The binder covers a patch of strands and loops on the BppU N-terminal domain-containing protein from Dialister. The strands present valines and threonines alongside glutamines and an arginine, and a polar loop carrying lysine, histidine and threonines borders them.

Target sequence: MLTCQNNTIVLTRGDSAVLKLTVVDGEGQPYKIADNDTVVFTIKKHTTDKEAVLKKTLSDGQIIINPQDTENLEYGQYVYDVELTKENGFVATVITPHRLVISEEVTW

The starting binder is an antibody Fv: VH: EVQLQQSGAELVRAGSSVKMSCKASGYDSAYSATNWVKQRPGQGLEWIGYIIIGVGLAKYNEKFKGKTTLTVDKSSSTAYMQLRSLTSEDSAVYFCARDDEDYPYNILIYWGQGTTLTVSS VL: DISMTQGTSSLSARLGDRVTISCRASQDISGYLNWYQQKPDGTVSLLIYYADKLHSGVPSRFSGSGSGTDYSLTISTLEQEDIATYFCQQEYDDPWTFGGGTKLEIK

The two are predicted to dock like this:
Amino acid sequence: MLTCQNNTIVLTRGDSAVLKLTVVDGEGQPYKIADNDTVVFTIKKHTTDKEAVLKKTLSDGQIIINPQDTENLEYGQYVYDVELTKENGFVATVITPHRLVISEEVTW
Amino acid sequence: EVQLQQSGAELVRAGSSVKMSCKASGYDSAYSATNWVKQRPGQGLEWIGYIIIGVGLAKYNEKFKGKTTLTVDKSSSTAYMQLRSLTSEDSAVYFCARDDEDYPYNILIYWGQGTTLTVSS
Amino acid sequence: DISMTQGTSSLSARLGDRVTISCRASQDISGYLNWYQQKPDGTVSLLIYYADKLHSGVPSRFSGSGSGTDYSLTISTLEQEDIATYFCQQEYDDPWTFGGGTKLEIK
């Protein structure tokens, strides 16, 4: 199961999930991600960790999480962010660090 | 602003169980963690565990796994802690404390008033 | 488990004094340290999170500092309402643990 509220993501471990990303510019208008842009979704245990728990790249406006991406993660609270890198090397944070919960699969 | 109201003081016999509550009011924060903290008289604070009301996911300090069960009632925004097989070592004040999902940290921002548990033989 | 050691269990100071309470972690906690105040009536409230960030509504005379294993809470000008016990707490790794507390009294 995947849910998102106030940028908090709740993801059941071992599930397939699709995250759809909408990027806006500094004026709040939709920003169209260029073909040469790279958008990376990163999960860490702590924002200051050097090593990520998971990294996924945007494809077709989506971040796809497969069962094997999370099957070995401990249940609990994590942080994530989303970062855009343009072809010219410009880097911008699209989503600042927010909470992500890896939950066990239970009836809701 | 979230406010936490805990259930009243308990006097119970050794060997029995007790269940105490922590009801949140104000801003509904389904993905905030409700933490439980034990304070014995004249002692420091000990983290018991947390439960995320909107998810039902509980995590425990290993020291308390056999002693405690954390549950929620999502419709009333109430978290519960059950303590079993009570001994005099369980006599303490128990706090609930809640974080705020707007932070990427798990900080104990909102605190209940505490529930005093006295275990008699 | 990460143990948290506060330098003293009690401390006396005069009104207007600058007071510093120390806290040491048994390992590097990368700034994931919070400070809480417990008033004599038992009420607990957050003062400082992530080592040096002042919680909303907390008087500016409170400040936090430190990194790695060594952290401090400072009250720049002690006031009567600051009579309380102060706890540090790490949130770096499970189980989250508290220091033993420092009881602050005014002499």

Its heavy and light chains are marked H: and L:, each numbered sequentially, and residues without a prefix belong to the target. All structures here are computed rather than measured, as is every verdict on whether a mutation strengthens binding, weakens it or leaves it alone.

In the starting model, CDR-H1 lies against Gln5, Thr8 and Val10, while CDR-H2 covers Val10, Tyr75, Gln77 and Val101. CDR-H3 gathers around Arg99, and the light chain meets the loop from His46 to Thr48. Each step mutates the best design so far, called the parent, and is compared with it.

## Step 1: H:D99H

What happens when H:D99H replaces an aspartate in CDR-H3 with histidine?

Result: Predicted binding is about the same, and the parent stays. H:Asp99 forms a salt bridge with the target's Arg99, whereas the histidine rests against that arginine and hydrogen-bonds to both it and Gln77. Nearby, H:Asn106 gains a hydrogen bond to Arg99 and the backbone of H:Asp100 loses one. The new interactions may roughly repay the old.

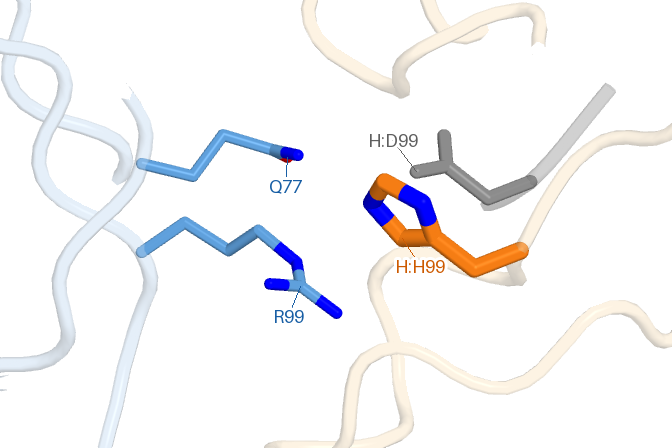
H:D99H beside target Gln77 and Arg99, with the old side chain in gray, the new one in orange and target residues in blue. These views use one predicted model apiece and draw its polar contacts as dashes; some don't hold up in repeat predictions, and the text doesn't count them.

## Step 2: H:Y27N

Does it matter if H:Y27N trades an aromatic ring in CDR-H1 for a small amide?

Result: Predicted affinity is essentially unchanged, so the mutation is not kept. H:Tyr27 only grazes Asn6, and the asparagine makes no lasting contact with the target. The ring appears to contribute little to the interface.

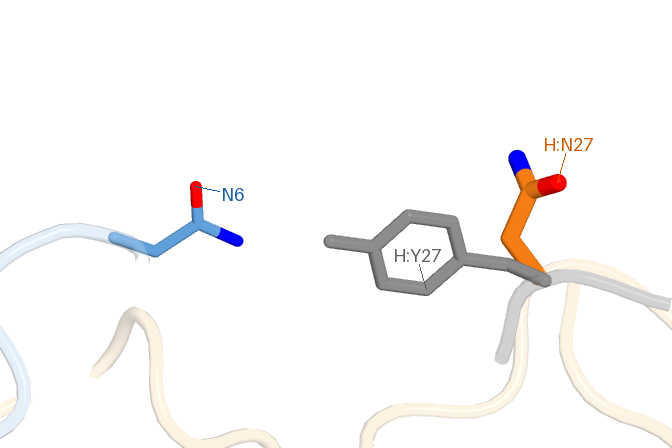
H:Y27N near target Asn6.

## Step 3: H:L57F/L:W96L

How does the design respond to H:L57F/L:W96L, which adds a ring in CDR-H2 and removes an aromatic side chain from CDR-L3?

Result: There is no clear predicted gain or loss, and neither mutation is carried forward. H:Leu57 lies against Tyr75, and phenylalanine extends that coverage to Gly76, Val101 and Ser103. Neither L:Trp96 nor its replacement holds a contact with the target. The extra coverage may be worth little, or the light-chain change may offset it.

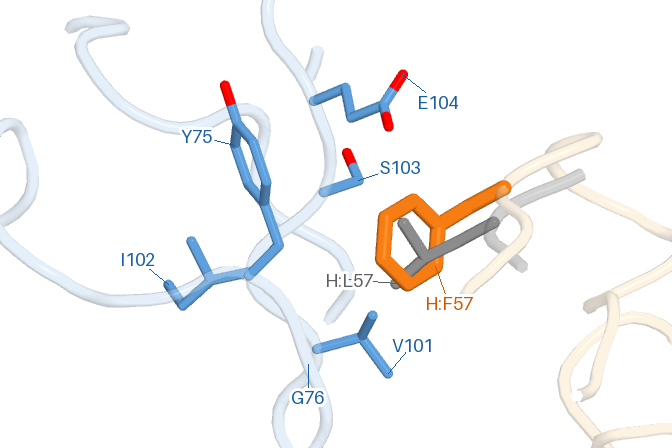
H:L57F with target Tyr75, Gly76 and the stretch from Val101 to Glu104.

## Step 4: H:N106I

What does H:N106I do by making a polar CDR-H3 position hydrophobic?

Result: Predicted binding holds level, leaving the parent in place. H:Asn106 sits at the edge of contact with Gln77 and Arg99. Isoleucine settles against Gln77, but H:Tyr50 loses its own packing there, so one contact seems simply to replace another.

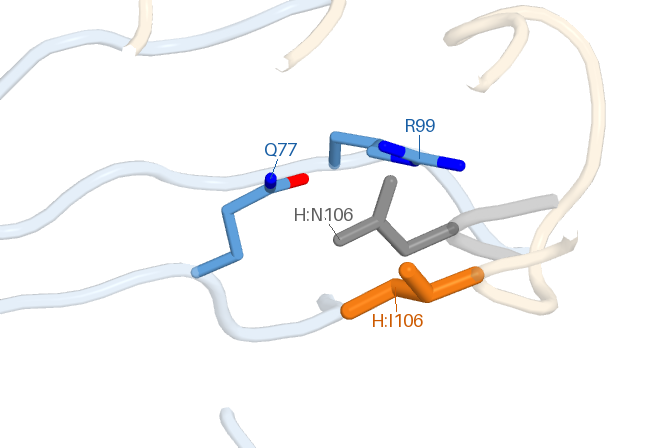
H:N106I beside target Gln77 and Arg99.

## Step 5: H:D99E

H:D99E keeps the negative charge and lengthens the side chain by one methylene. What follows?

Result: Predicted affinity is higher, and this variant becomes the parent. The aspartate's salt bridge with Arg99 gives way to a hydrogen bond from H:Glu99 to Gln77, and the H:Asp100 backbone loses its bond to Arg99. Longer reach plausibly lets the carboxylate meet the glutamine's amide. Yet histidine also bonds to Gln77 in step 1 without a gain, so the benefit may lie in combining reach with negative charge near the arginine.

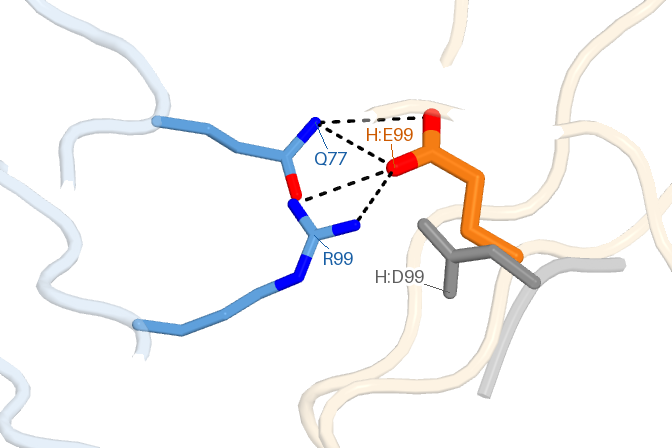
H:D99E with target Gln77 and Arg99.

## Step 6: H:Y31M/H:N106W

What comes of H:Y31M/H:N106W, placing a flexible methionine in CDR-H1 and a bulky tryptophan in CDR-H3?

Result: The pair brings a predicted loss and is dropped. Methionine keeps the tyrosine's contacts with Gln5, Thr8 and Val10 and adds Thr3. Tryptophan lies against Gln77, Arg99 and Val101, where asparagine hardly reaches the target. Around them, L:Trp96 meets Gln77 and H:Leu57 moves from Tyr75 to Ser103, while H:Ile52 leaves Gln77 and H:Val55 leaves Val10. Disturbed CDR-H2 packing may outweigh the additions, but this step alone cannot assign the loss to either mutation.

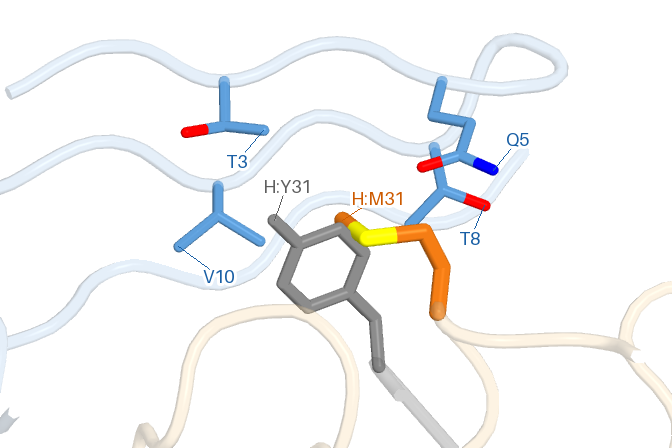
H:Y31M with target Thr3, Gln5, Thr8 and Val10.

## Step 7: H:Y103L/L:S30R

How does H:Y103L/L:S30R fare, with leucine in CDR-H3 and a positive charge in CDR-L1?

Result: Predicted binding is weaker, and the parent is retained. The H:Tyr103 side chain only brushes Arg99, while leucine rests on Pro97. Neither L:Ser30 nor the arginine engages the target steadily.

The binder also shifts. H:Lys59 gains a salt bridge with Glu74 and H:Tyr105 meets Val79, but H:Pro104 comes off Pro97. L:Tyr32 exchanges its hydrogen bonds to the backbone of Thr47 and Thr48 for bonding to Asp49. This rearrangement may be the cost, though either mutation could cause it.

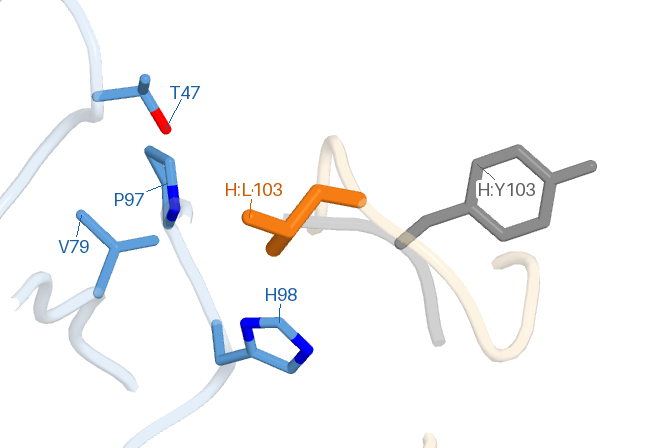
H:Y103L with target Thr47, Val79, Pro97 and His98.

## Step 8: H:K59F

What if H:K59F puts an aromatic ring in place of a CDR-H2 lysine?

Result: Predicted affinity is far lower, so lysine stays. H:Lys59 donates a hydrogen bond to the backbone of Tyr75, which a phenylalanine side chain cannot do. The variant cannot be placed reliably on the target, so its contacts are unknown, but the lysine probably serves as a polar anchor.

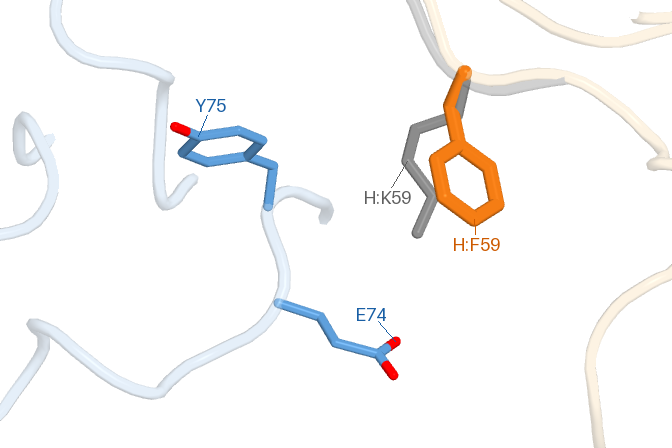
H:K59F near target Glu74 and Tyr75, with the variant overlaid on the parent's pose.

## Step 9: H:Y31M

What does H:Y31M do on its own?

Result: It causes a large predicted loss and is not kept. Tyrosine spans Gln5, Thr8 and Val10, whereas methionine retains only Thr8 and forms a backbone hydrogen bond to Arg99 as the binder moves. H:Tyr50 loses Gln77, and H:Ile52 leaves Gln77 and Val101 for Arg99. H:Leu57 picks up Val101, and H:Tyr105 picks up Val79.

The flat, rigid ring probably helps seat the binder across these strands. The milder loss in step 6 suggests that H:Trp106 partly cushions its removal.

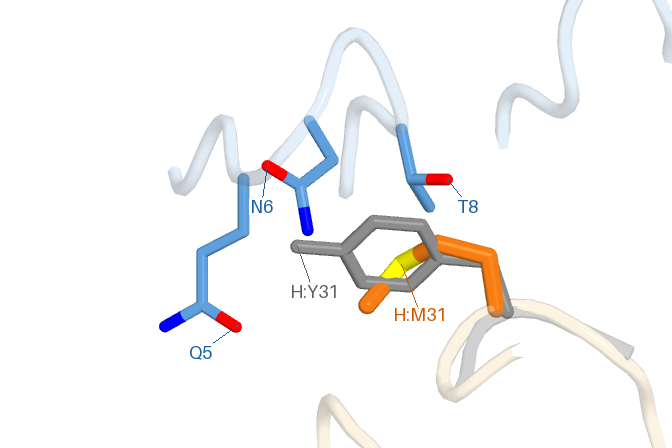
H:Y31M near target Gln5, Asn6 and Thr8, with the parent overlaid on the variant's pose.

## Step 10: H:P104V/H:N106W

What is the effect of H:P104V/H:N106W, which replaces a CDR-H3 proline with valine and puts tryptophan two positions along?

Result: Predicted binding is stronger, and both mutations join H:D99E in the new parent. Proline contacts only Pro97, while valine also reaches Thr47, Val79 and His98. Tryptophan turns the asparagine's marginal contact into packing across Gln77, Tyr78, Val79 and Arg99. The H:Asp100 backbone regains its bond to Arg99, although H:Leu57 loses Tyr75.

A branched hydrophobic side chain should suit the surface around Val79 and Pro97, and removing proline may let the loop adjust. This step does not separate the two mutations' contributions.

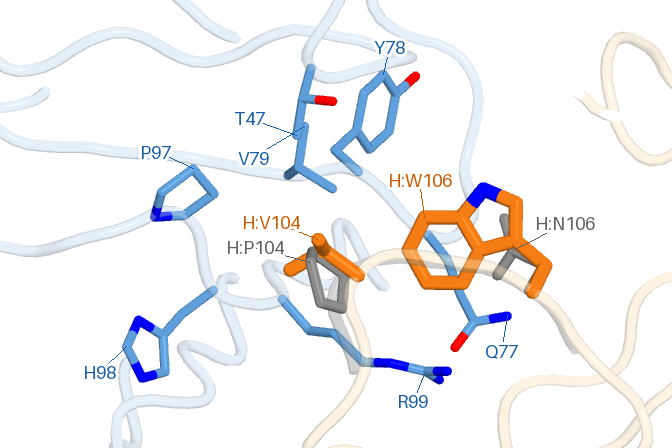
H:P104V/H:N106W with target Thr47, Gln77 to Val79 and Pro97 to Arg99.

## Step 11: H:E101R

What happens when H:E101R reverses a charge in CDR-H3?

Result: Predicted affinity is lower, and the parent keeps its glutamate. H:Glu101 lightly touches Gln5, Asn6, Thr8 and Arg99. Arginine leans on Asn6, and H:Leu57 recovers Tyr75. These contacts do not explain the loss, though a positive charge near the target's Arg99 could be unfavorable.

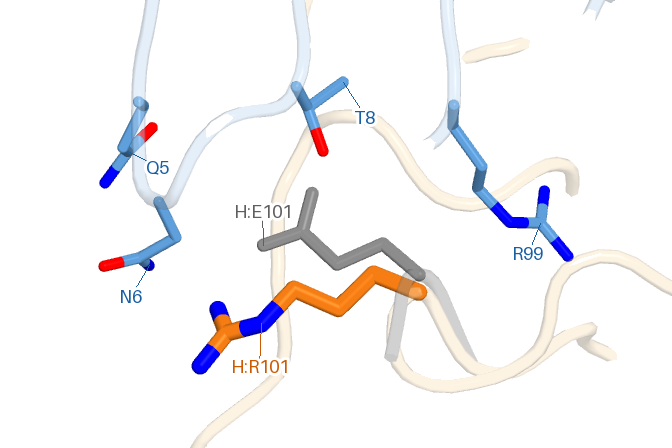
H:E101R with target Gln5, Asn6, Thr8 and Arg99.

## Step 12: L:E91D

Does shortening an acidic side chain in CDR-L3 through L:E91D make a difference?

Result: Predicted binding is much as before, and the parent stands. Both glutamate and aspartate merely skim His46. L:Tyr32 loses its hydrogen bond to the Thr48 backbone, apparently at little cost.

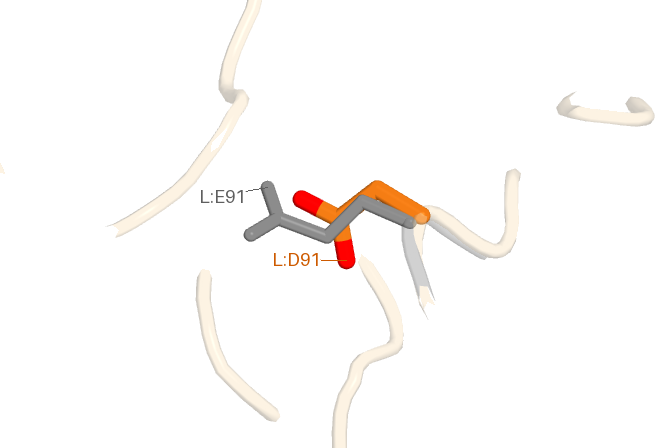
L:E91D, with no target residue near enough to be drawn.

## Step 13: H:A33L/L:Y50N

How does the design take H:A33L/L:Y50N, enlarging a CDR-H1 side chain and shrinking one in CDR-L2?

Result: Predicted binding is much weaker, and both mutations are discarded. In the parent, H:Ala33 just reaches Gln77 and Arg99, and L:Tyr50 just reaches Thr48. No dependable model of the variant complex emerges. Leucine might crowd the center of the interface, or the tyrosine might support neighboring loops, but neither idea is tested separately.

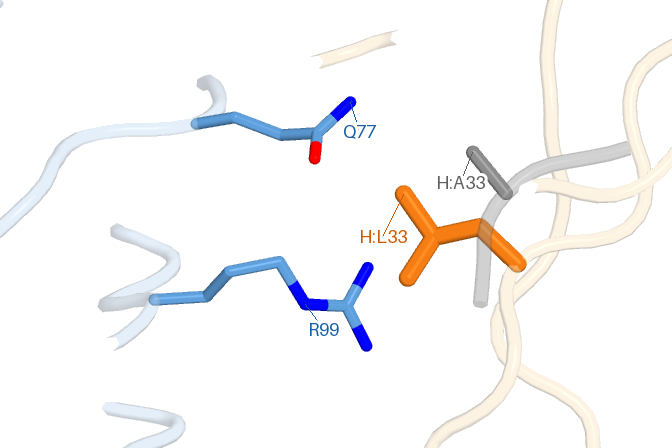
H:A33L near target Gln77 and Arg99.

## Step 14: H:W106N

What if H:W106N restores the original asparagine while H:Val104 remains?

Result: Predicted affinity is about the same, so the parent keeps tryptophan. Its broad packing from Gln77 to Val79 and on Arg99 shrinks to glancing contact with Gln77 and Arg99. The H:Asp100 backbone loses its bond to Arg99, and H:Leu57 returns to Tyr75. Since all this matters so little, H:P104V probably supplies most of the predicted gain in step 10.

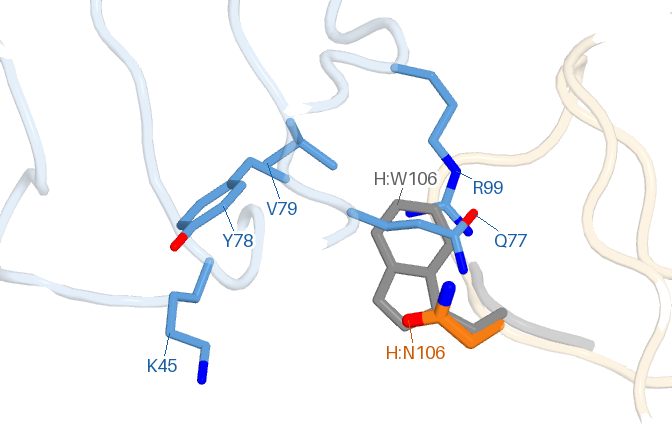
H:W106N with target Lys45, Gln77, Tyr78, Val79 and Arg99.

## Step 15: H:S29A/H:A30I

What does H:S29A/H:A30I do by making adjacent CDR-H1 positions more hydrophobic?

Result: The pair leaves predicted binding roughly unchanged and is not carried forward. Neither original residue has a persistent target contact. H:Ala29 has none either, and H:Ile30 only grazes Gln5, so these positions seem too peripheral for the changes to count.

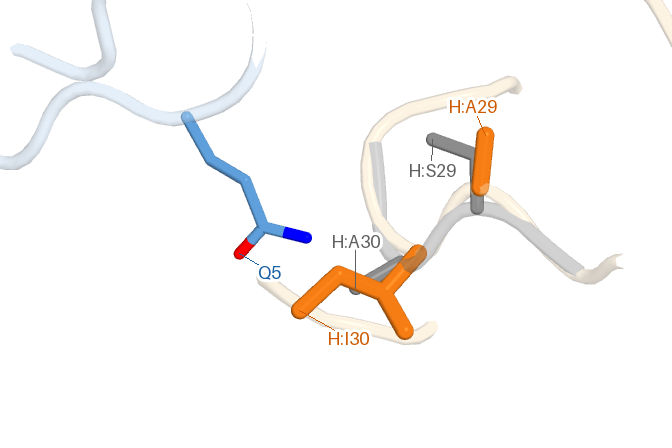
H:S29A/H:A30I near target Gln5.

## Step 16: H:E99D/H:W106N

What happens when H:E99D/H:W106N returns two CDR-H3 positions to their starting residues?

Result: The predicted loss is large, and the parent is kept. In this parent, H:Glu99 both hydrogen-bonds to Gln77 and forms a salt bridge with Arg99, while aspartate keeps only the salt bridge. Asparagine again gives up the tryptophan's packing. H:Val104 loses Thr47 and His98, and H:Tyr105 gains hydrogen bonds to Thr47.

Because H:W106N alone is neutral in step 14, the comparison points to H:E99D, at least when tryptophan is absent. Glutamate may hold the loop where valine can pack fully.

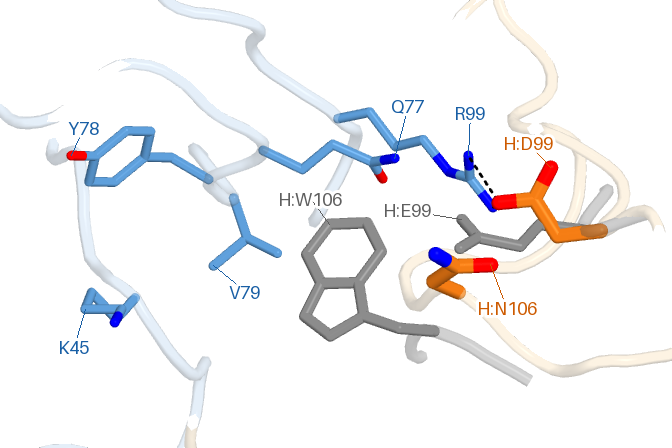
H:E99D/H:W106N with target Lys45, Gln77, Tyr78, Val79 and Arg99.

## The final design

The best design is the parent from step 10, carrying H:D99E/H:P104V/H:N106W. Its predicted binding is far stronger than that of the starting design, and its interface is modelled with moderate confidence.

Final sequence: VH: EVQLQQSGAELVRAGSSVKMSCKASGYDSAYSATNWVKQRPGQGLEWIGYIIIGVGLAKYNEKFKGKTTLTVDKSSSTAYMQLRSLTSEDSAVYFCAREDEDYVYWILIYWGQGTTLTVSS VL: DISMTQGTSSLSARLGDRVTISCRASQDISGYLNWYQQKPDGTVSLLIYYADKLHSGVPSRFSGSGSGTDYSLTISTLEQEDIATYFCQQEYDDPWTFGGGTKLEIK

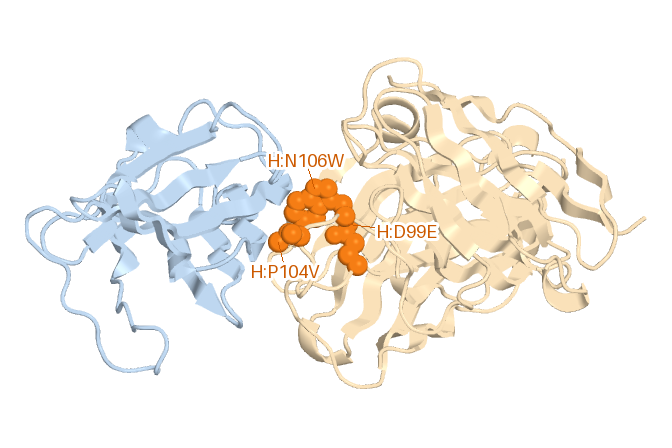
The whole final complex, with the target in pale blue, the binder in pale orange and side chains that differ from the start as orange spheres.

## What this target wants

The predictions favor a CDR-H3 that engages Gln77 and Arg99 together. H:Glu99 has the length and charge to do so, while the backbones of H:Asp100, H:Tyr103 and H:Tyr105 also bond to the arginine. Beside them, the small, branched H:Val104 suits the patch formed by Thr47, Val79, Pro97 and His98. Heavy-chain position 106 is more tolerant: tryptophan covers more surface, but asparagine does about as well alongside H:Glu99 and H:Val104.

Around this center, the predictions favor the aromatic H:Tyr31 across Gln5, Thr8 and Val10, and the hydrogen-bond donor H:Lys59 at the Tyr75 backbone. The final model also has H:Tyr50, H:Ile52 and H:Val55 packed against the strands, L:Tyr32 and L:Tyr92 holding the His46 loop, and L:Asp93 paired with Lys45, although no step mutates them.

The changes to avoid, by these predictions, are methionine for H:Tyr31, phenylalanine for H:Lys59, aspartate for H:Glu99 and arginine for H:Glu101. H:Y103L/L:S30R and H:A33L/L:Y50N are disfavored as pairs. Added contact alone is a poor guide on this surface, since several larger side chains touch more of the target without a predicted gain.